Nanobody designs against gas vesicle protein K: a residue-by-residue account

The target was gas vesicle protein K from the Terrabacteria group, shown here as a sequence that may be one domain of the whole protein. The binder was a nanobody, a single antibody domain that reaches its target mainly through three loops, CDR1, CDR2 and CDR3. All structures and outcomes below were computed by modelling, and no experiment has confirmed any of them. Residues are numbered sequentially along each chain as shown.

Target sequence: MKVSKIKEEAIVSRRLVVLLDELSQELQNTVELLAQLKVKGLTQEQVELILGELSAAISHLHEHTDGLDELIMDEINRFQ

Starting binder sequence: EVQLVESGGGLVQPGGSLRLSCTASGMIPRVNVMGWYRQAPGNQRELAATILSQVSPIYADSVKGRFTISRDKNTVYLQMNSLKPEDTAVYYCHLLLVYSLLSDEDYWGQGTQVTVSS

This is the structural model for those sequences.
């Protein structure tokens, strides 16, 4: 019987973890809005509201991802 | 295989309350919609409420303010307050599995009777 020996973990910086967690929440919100559009029996008004929320979610993703790829590359370089 | 187990229906006087619950078991993808539809005799099945993990629930106008949908993992609840005779229906638990915008699958419970009568 083998017990896990994972004592050591690679530590992504606290700042980047927070930003990636926020991105993850925004992505989940967006995917859920897309799934909500497939609900059976929605009224036209409900579809319009979901689309409005989706439009806002797209804007938030645009803002949230701005410069994030550079921060990820900076983190990789810090391991050097 | 996915299975839905419903409970909580019954007979209640106008103004009363009931709480429905439904548990989904099996392999449930992370992106899924749970909810309740209802069907009165002679009518088509209609949406009452749905819920996901993060986004705001959706309610039919006829139940807003009186019904509250909530969720704990794969169990969905419908708290029904201030019940009226027009709420009398068979209530069906519904699970919608969304694999992509072009690919989904859904499951229905067997239904639970709610009767609101003097």
């Amino acid at each position: 019987m083998k017990v896990s020996k994972i004592k050591e973990e690679a530590i992504v910086s606290r700042r980047l973890v927070v930003l990636l967690d926020e991105l993850s929440q925004e992505l989940q919100n967006t995917v859920e809005l897309l799934a909500q559009l497939k609900v059976k029996g929605l009224t036209q008004e409900q579809v319009e509201l979901i689309l409005g929320e989706l439009s806002a979610a797209i804007s938030h993703l645009h803002e949230h991802t701005d410069g994030l790829d550079e921060l990820i590359m900076d983190e990789i370089n810090r391991f050097q | 295989e996915v299975q839905l187990v419903e409970s909580g229906g019954g007979l209640v006087q106008p103004g009363g309350s009931l709480r429905l619950s439904c548990t989904a078991s099996g392999m449930i993808p992370r992106v899924n919609v749970m909810g309740w539809y209802r069907q009165a005799p002679g009518n088509q099945r209609e949406l009452a409420a749905t819920i996901l993990s993060q986004v705001s629930p959706i309610y039919a106008d006829s139940v807003k303010g009186r019904f509250t949908i909530s969720r704990d993992k794969n169990t969905v609840y419908l708290q029904m307050n201030s019940l009226k005779p027009e709420d009398t229906a068979v209530y069906y638990c519904h699970l919608l599995l969304v694999y992509s915008l072009l690919s989904d699958e859904d499951y229905w419970g067997q239904g639970t009777q709610v009767t609101v009568s003097s």

The site on the target was formed by two helical stretches and the loop between them. The first helix supplied residues from Gln25 to Lys38, the loop ran from Val39 to Leu42, and the second helix added Glu45, Gln46 and Ile50. The surface was mixed. Val31, Leu34, Ala35 and Val39 offered greasy patches, Glu32 and Glu45 carried negative charge, and Lys38 and Lys40 carried positive charge. In the starting model, the binder's CDR2 lay along the first helix and reached the second, while its CDR3 covered the end of the first helix around Lys38. Each design below was compared with the current lead, which at the outset was the starting binder.

1. The first design combined p.Ser53Thr + p.Leu96Ser. In CDR2, the binder's Ser53 hydrogen-bonded to target Gln28 through its side chain and to Glu32 through its backbone. In CDR3, Leu96 rested against Lys38. The pair ranked lower than the current lead, a predicted loss, so the starting binder was retained. Thr53 kept both earlier bonds and added a side-chain hydrogen bond to Glu32, but Ser96 made no lasting contact, and the binder's Val33 also lost its contact with Val39. The lost greasy contacts probably outweighed the added bond, although the two substitutions were not separated.

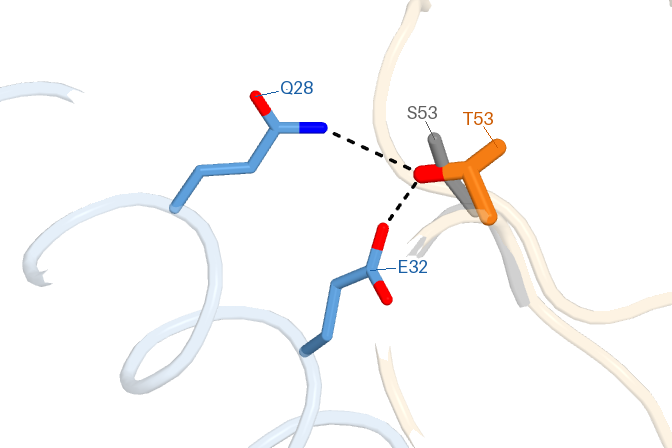
Close-up of p.Ser53Thr, with the old side chain in gray, the new one in orange and target residues Gln28 and Glu32 in blue. Throughout, dashed lines are the polar contacts of just the one model drawn; the text goes by what most predictions agree on, which may be fewer bonds.

2. The next design carried p.Ile58Val + p.Asp106Tyr. Ile58, in CDR2, touched Gln36, Leu42, Gln46 and Ile50 on the target, bridging its two helices. Asp106, in CDR3, formed a salt bridge with Lys40. This design also ranked lower, and the current lead stood. Val58 kept only Gln36 and Gln46. Tyr106 hydrogen-bonded to the backbone of Lys38 and lay against Lys40, and binder residues Val33, Thr50 and Leu96 each gained a greasy contact. The likely cost was the shorter side chain at 58, the missing negative charge at 106, or both.

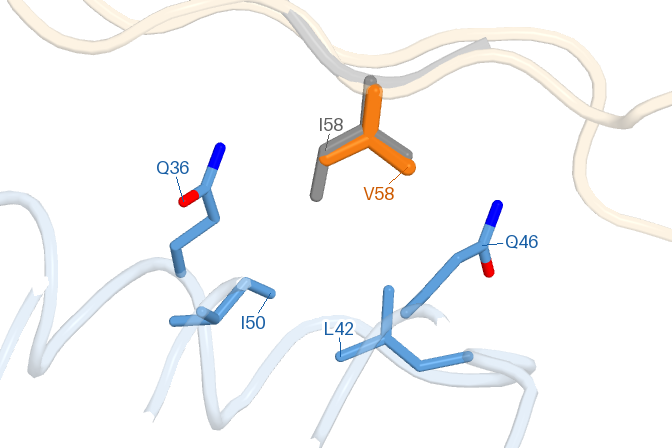
Close-up of p.Ile58Val with target residues Gln36, Leu42, Gln46 and Ile50.

3. Two neighbouring CDR2 positions changed together in p.Ser56Arg + p.Tyr59Leu. Both old residues held the target through their backbones, Ser56 at Gln36 and Tyr59 at Gln46. The outcome was level with the current lead, which was kept. Both backbone hydrogen bonds survived, and Arg56 added a salt bridge with Glu53 on the second helix. That new bridge brought no predicted gain for the pair, perhaps because a charged pair at a water-exposed edge often adds little.

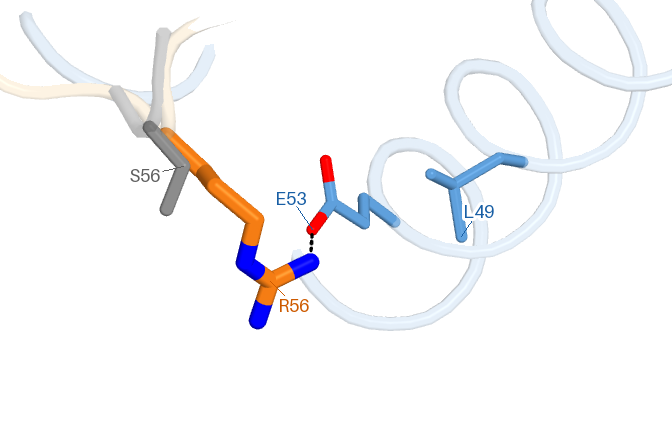
Close-up of p.Ser56Arg with target residues Leu49 and Glu53.

4. Two more CDR2 residues were replaced in p.Leu52Ile + p.Gln54Ile. Leu52 packed against target residues Glu32 and Gln36. Gln54 lay against Gln28 and Glu32 and also hydrogen-bonded to Glu32 through its backbone. The pair ranked higher, a clear predicted gain, and became the current lead. Ile54 kept its backbone bond and its old neighbours while adding Asn29. Ile52 kept Glu32 but gave up Gln36. Elsewhere the binder's Leu101 gained Lys38, and Val33 lost Val39. A greasy side chain at 54 may avoid the cost of burying a polar one, but the design does not show which substitution mattered.

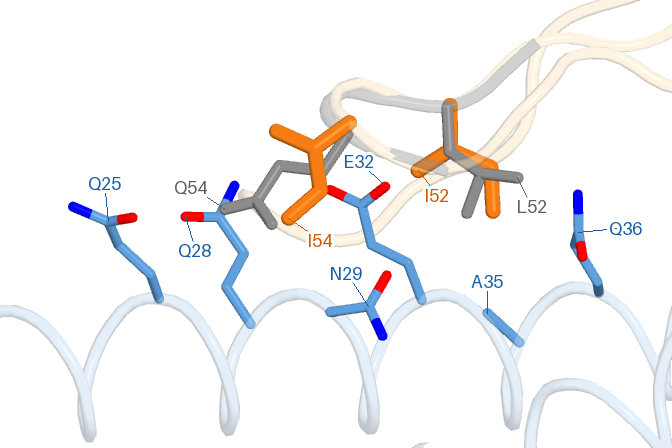
Close-up of p.Gln54Ile and p.Leu52Ile with target residues Gln25, Gln28, Asn29, Glu32, Ala35 and Gln36.

5. A single CDR3 substitution followed, p.Asp106Glu, at the residue whose salt bridge held Lys40. It ranked about even with the current lead, which did not change. Glu106 preserved the salt bridge and also packed along Lys40. Both side chains carry the same negative charge, which probably explains the near-equal result.

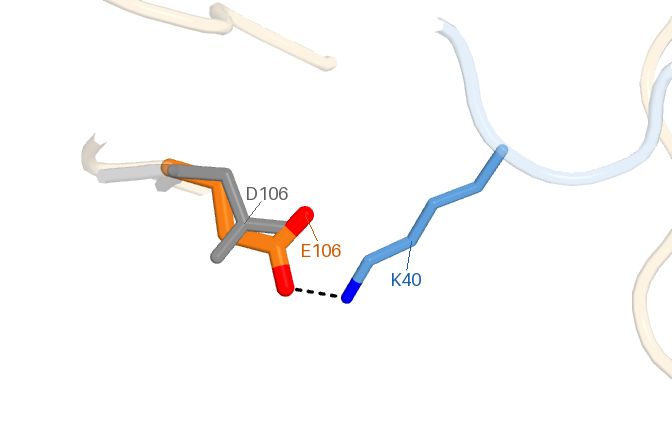
Close-up of p.Asp106Glu with target residue Lys40.

6. The substitution p.Val98Tyr fell in the middle of CDR3, where Val98 touched Ala35 and Lys38 on the target's first helix. It brought a clear predicted gain and was carried forward as the current lead. Tyr98 held both old contacts and reached Leu34 as well, while the binder's Asp104 stopped packing on Lys38. The larger aromatic ring probably covered more of this greasy stretch.

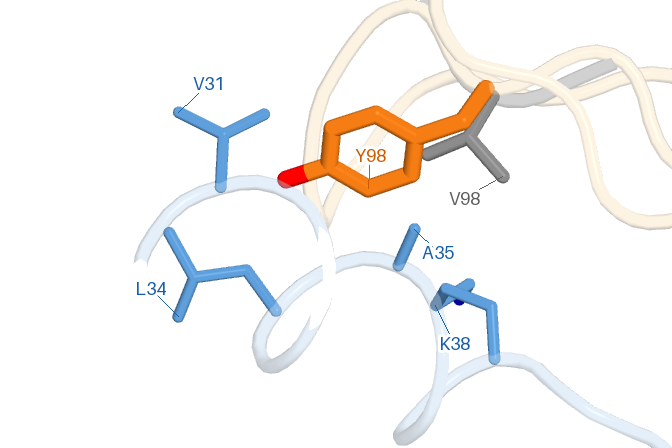
Close-up of p.Val98Tyr with target residues Val31, Leu34, Ala35 and Lys38.

7. This design joined p.Ile54Val in CDR2 to p.Leu101Ala in CDR3. Ile54 packed on Gln28 and Asn29 and bonded to Glu32 through its backbone. Leu101 packed on Leu34 and Lys38, with its own backbone bond to Lys38. The result was roughly level, and the current lead was kept. Val54 held all of its predecessor's contacts and also packed on Glu32. Ala101 kept only the backbone bond, while the binder's Asp104 regained its packing on Lys38. The lost contacts at 101 would suggest a penalty, so the contacts do not fully explain the level result.

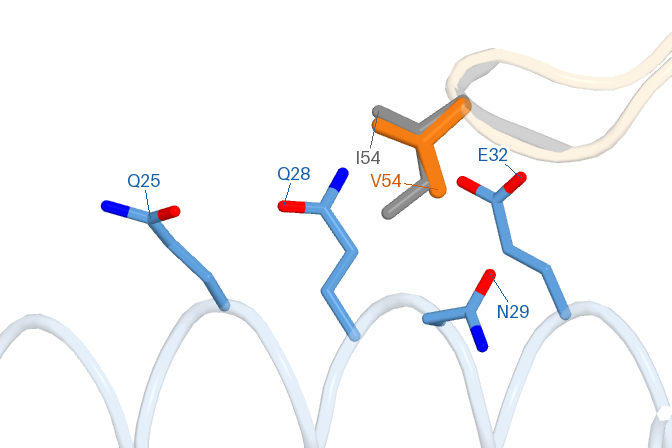
Close-up of p.Ile54Val with target residues Gln25, Gln28, Asn29 and Glu32.

8. In p.Ser56Asn, CDR2 changed again at the residue whose backbone was hydrogen-bonded to Gln36. The design ranked about the same, leaving the current lead in place. Asn56 kept that bond and made no new contact. Because the backbone did the holding, the change of side chain probably mattered little.

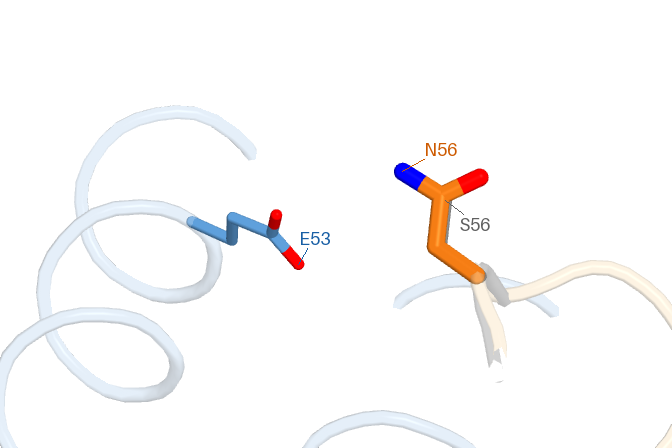
Close-up of p.Ser56Asn with target residue Glu53.

9. Two CDR3 residues changed in p.Tyr98Ile + p.Asp104Ser. Tyr98 covered Leu34, Ala35 and Lys38, and Asp104 formed a salt bridge with Lys38. The design ranked lower, a predicted loss, and the current lead remained. Ile98 touched only Lys38, Ser104 hardly met it, and the binder's Leu101 lost its packing there too. Losing the aromatic ring and the negative charge together plausibly explains the drop, though their shares are unknown.

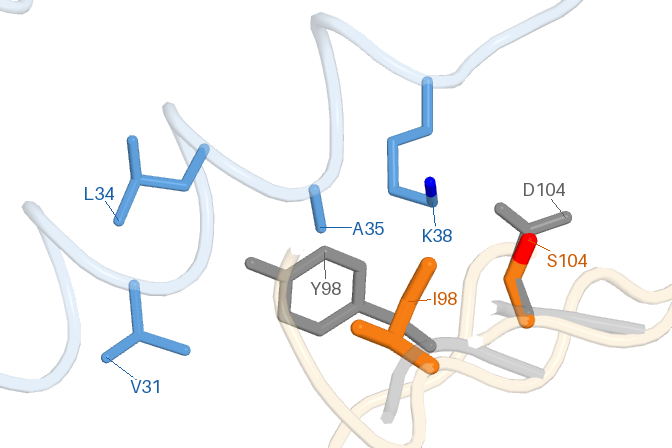
Close-up of p.Tyr98Ile and p.Asp104Ser with target residues Val31, Leu34, Ala35 and Lys38.

10. The substitution p.Leu96Trp enlarged a CDR3 side chain that packed on Lys38. It gave a predicted loss, and the current lead was unchanged. Trp96 kept Lys38 and gained Ala35, and the binder's Ile52 picked up Gln36. In exchange, Val33 lost Ala35 and Tyr98 lost Lys38. The bulkier ring probably crowded neighbours that already used this surface.

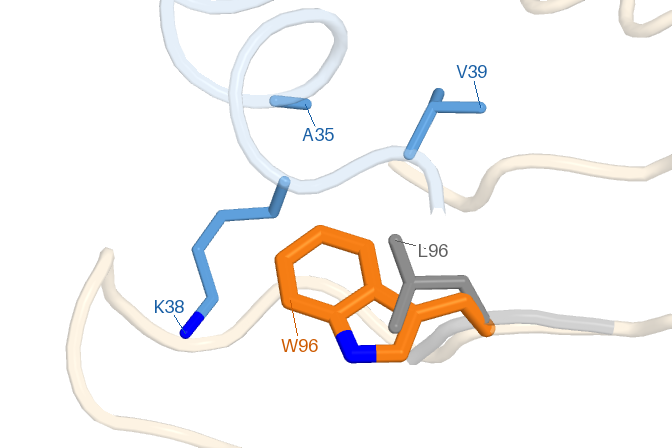
Close-up of p.Leu96Trp with target residues Ala35, Lys38 and Val39.

11. With p.Tyr98Arg, a positive charge replaced the aromatic side chain that lay over Leu34, Ala35 and Lys38. The design ranked lower than the current lead, which was retained. Arg98 kept only Ala35. The binder's Asp104 regained packing on Lys38, while Leu101 lost it. Repulsion between Arg98 and the like-charged Lys38 is a likely contributor.

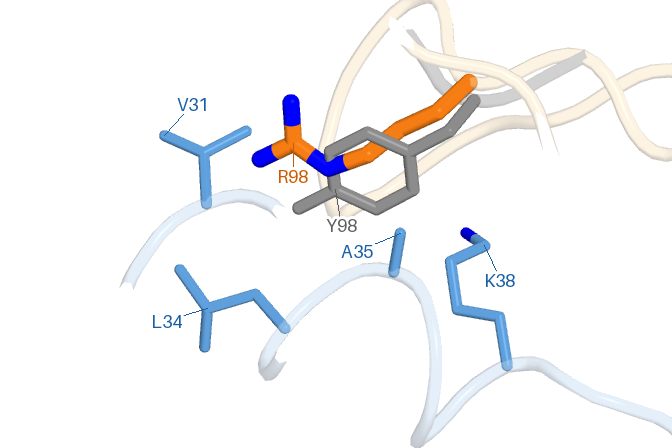
Close-up of p.Tyr98Arg with target residues Val31, Leu34, Ala35 and Lys38.

12. In CDR2, p.Ile52Arg replaced a greasy residue that packed on Glu32. This was a large predicted loss, and the current lead stood. The model no longer placed the binder reliably on the target, so no new contacts can be read. Arg52 could in principle have paired with the negative Glu32, yet a long, charged side chain was probably hard to accommodate here.

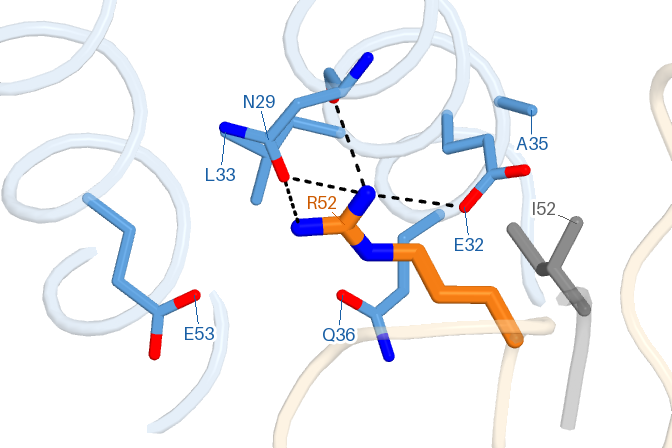
Close-up of p.Ile52Arg with target residues Asn29, Glu32, Leu33, Ala35, Gln36 and Glu53.

13. This design combined p.Thr50Ser + p.Ile54Val, both in CDR2. Thr50 packed on Val39 in the target's loop, while Ile54 packed on Gln28 and Asn29 and held Glu32 through its backbone. It ranked about level, and the current lead was kept. Ser50 had little left of the Val39 contact, and the binder's Val33 lost Ala35. Val54 kept its predecessor's contacts and added packing on Glu32. Valine and isoleucine are both compact and greasy, which may be why 54 tolerated the exchange.

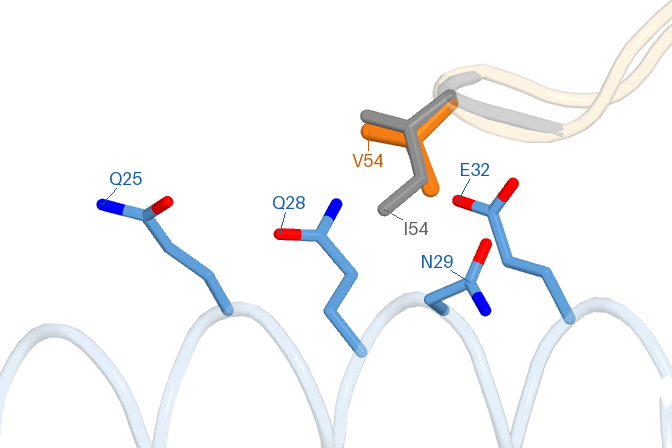
Close-up of p.Ile54Val with target residues Gln25, Gln28, Asn29 and Glu32.

14. The substitution p.Leu101Phe changed a CDR3 residue that packed on Leu34 and Lys38 and bonded to Lys38 through its backbone. It ranked higher, a clear predicted gain, and became the current lead. Phe101 kept every one of those contacts and added Leu37, while the binder's Ile52 gained Gln36. The broader aromatic side chain probably buried more of the greasy surface.

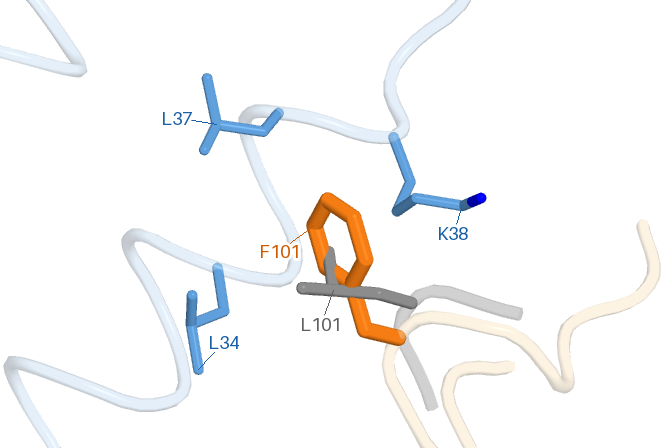
Close-up of p.Leu101Phe with target residues Leu34, Leu37 and Lys38.

15. Next came p.Ser53Thr + p.Phe101Leu. Ser53 now held Glu32 through its backbone alone, and Phe101 packed on Leu34, Leu37 and Lys38 with a backbone bond to Lys38. The pair ranked lower, and the current lead was kept. Thr53 added a side-chain hydrogen bond to Glu32, but Leu101 lost Leu37. Two other binder residues also lost contacts, Ile52 with Gln36 and Tyr98 with Val31. The smaller side chain at 101 likely contributed, since the reverse exchange alone had brought a gain.

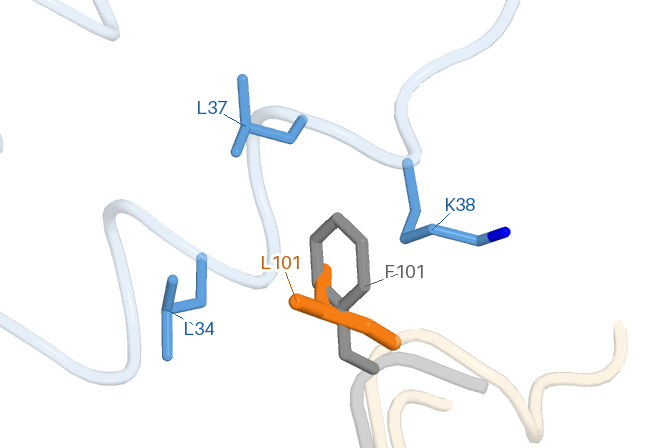
Close-up of p.Phe101Leu with target residues Leu34, Leu37 and Lys38.

16. The substitution p.Ile54Glu put a negative charge in CDR2, where Ile54 packed on Gln28 and Asn29 and bonded to Glu32 through its backbone. It produced a predicted loss, leaving the current lead in place. Glu54 made no lasting contact with the target, and the binder's Thr50 also lost Val39. Repulsion from the like-charged Glu32 is a plausible cause.

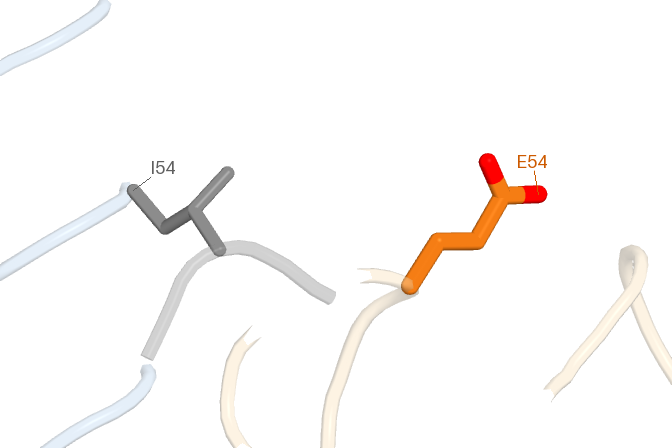
Close-up of p.Ile54Glu, with the old binder laid onto the new pose and no target residue close enough to be drawn.

17. In p.Tyr98Asp, a small acidic residue replaced the CDR3 ring that touched Val31, Leu34, Ala35 and Lys38. The design ranked lower, and the current lead was retained. Asp98 packed on Ala35 and formed a salt bridge with Lys38, but the binder's Asp104 lost its own bridge to that lysine. Ile54 gained packing on Glu32, and the backbones of Ser100 and Ser103 gained hydrogen bonds to Lys38, while that of Phe101 lost one. The new charge pairing probably did not make up for the lost aromatic surface.

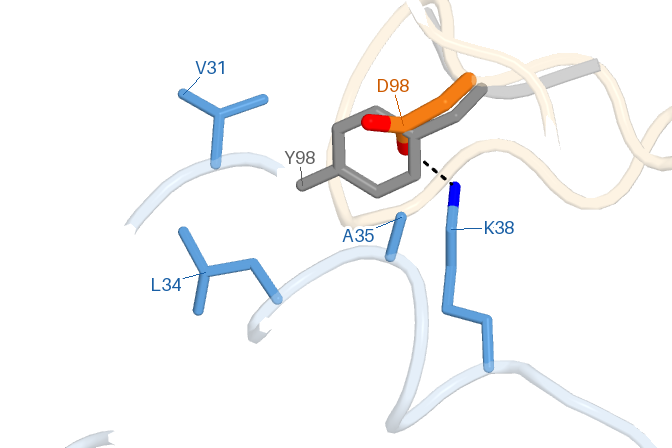
Close-up of p.Tyr98Asp with target residues Val31, Leu34, Ala35 and Lys38.

The best design overall was therefore the starting binder with p.Leu52Ile + p.Gln54Ile + p.Val98Tyr + p.Leu101Phe. It ranked far higher than the start, a large predicted gain.

Final binder sequence: EVQLVESGGGLVQPGGSLRLSCTASGMIPRVNVMGWYRQAPGNQRELAATIISIVSPIYADSVKGRFTISRDKNTVYLQMNSLKPEDTAVYYCHLLLYYSFLSDEDYWGQGTQVTVSS

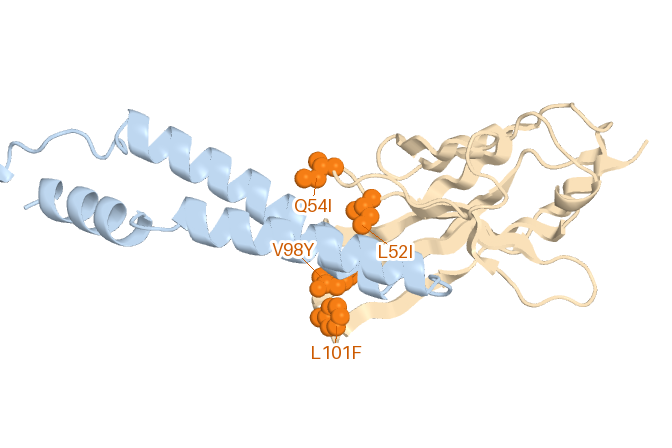
The whole final complex, with the target in pale blue, the binder in pale orange and the side chains that differ from the start as orange spheres.

What this target wants from a binder, as far as the predictions go, is a greasy and partly aromatic surface along the first helix, with negative charges placed to meet its lysines. In CDR3, the predictions favor tyrosine at 98, over Val31, Leu34, Ala35 and Lys38. Valine, arginine and aspartate each ranked lower there, as did isoleucine when paired with a change at 104. They favor phenylalanine at 101, which reaches Leu37, although alanine in place of leucine cost nothing visible when paired with valine at 54. Leucine at 96 looks well sized: tryptophan ranked lower, and so did serine, though serine came with another substitution.

In CDR2, position 54 favors a compact greasy side chain. Isoleucine and valine appeared interchangeable in paired designs, and glutamate should be avoided beside Glu32. Position 52 accepts isoleucine, and arginine there is the clearest thing to avoid. Isoleucine at 58 is worth keeping, with some doubt, since valine was tried only alongside the loss of Asp106. Position 56 is permissive because its backbone does the holding.

For charge, an acidic residue at 106 suits Lys40, and aspartate or glutamate serves about equally well. Asp104 suits Lys38, although its value was never isolated. The binder's Asp61 sits close to the target's Glu45, a pairing of like charges that no design tested and that remains an open question.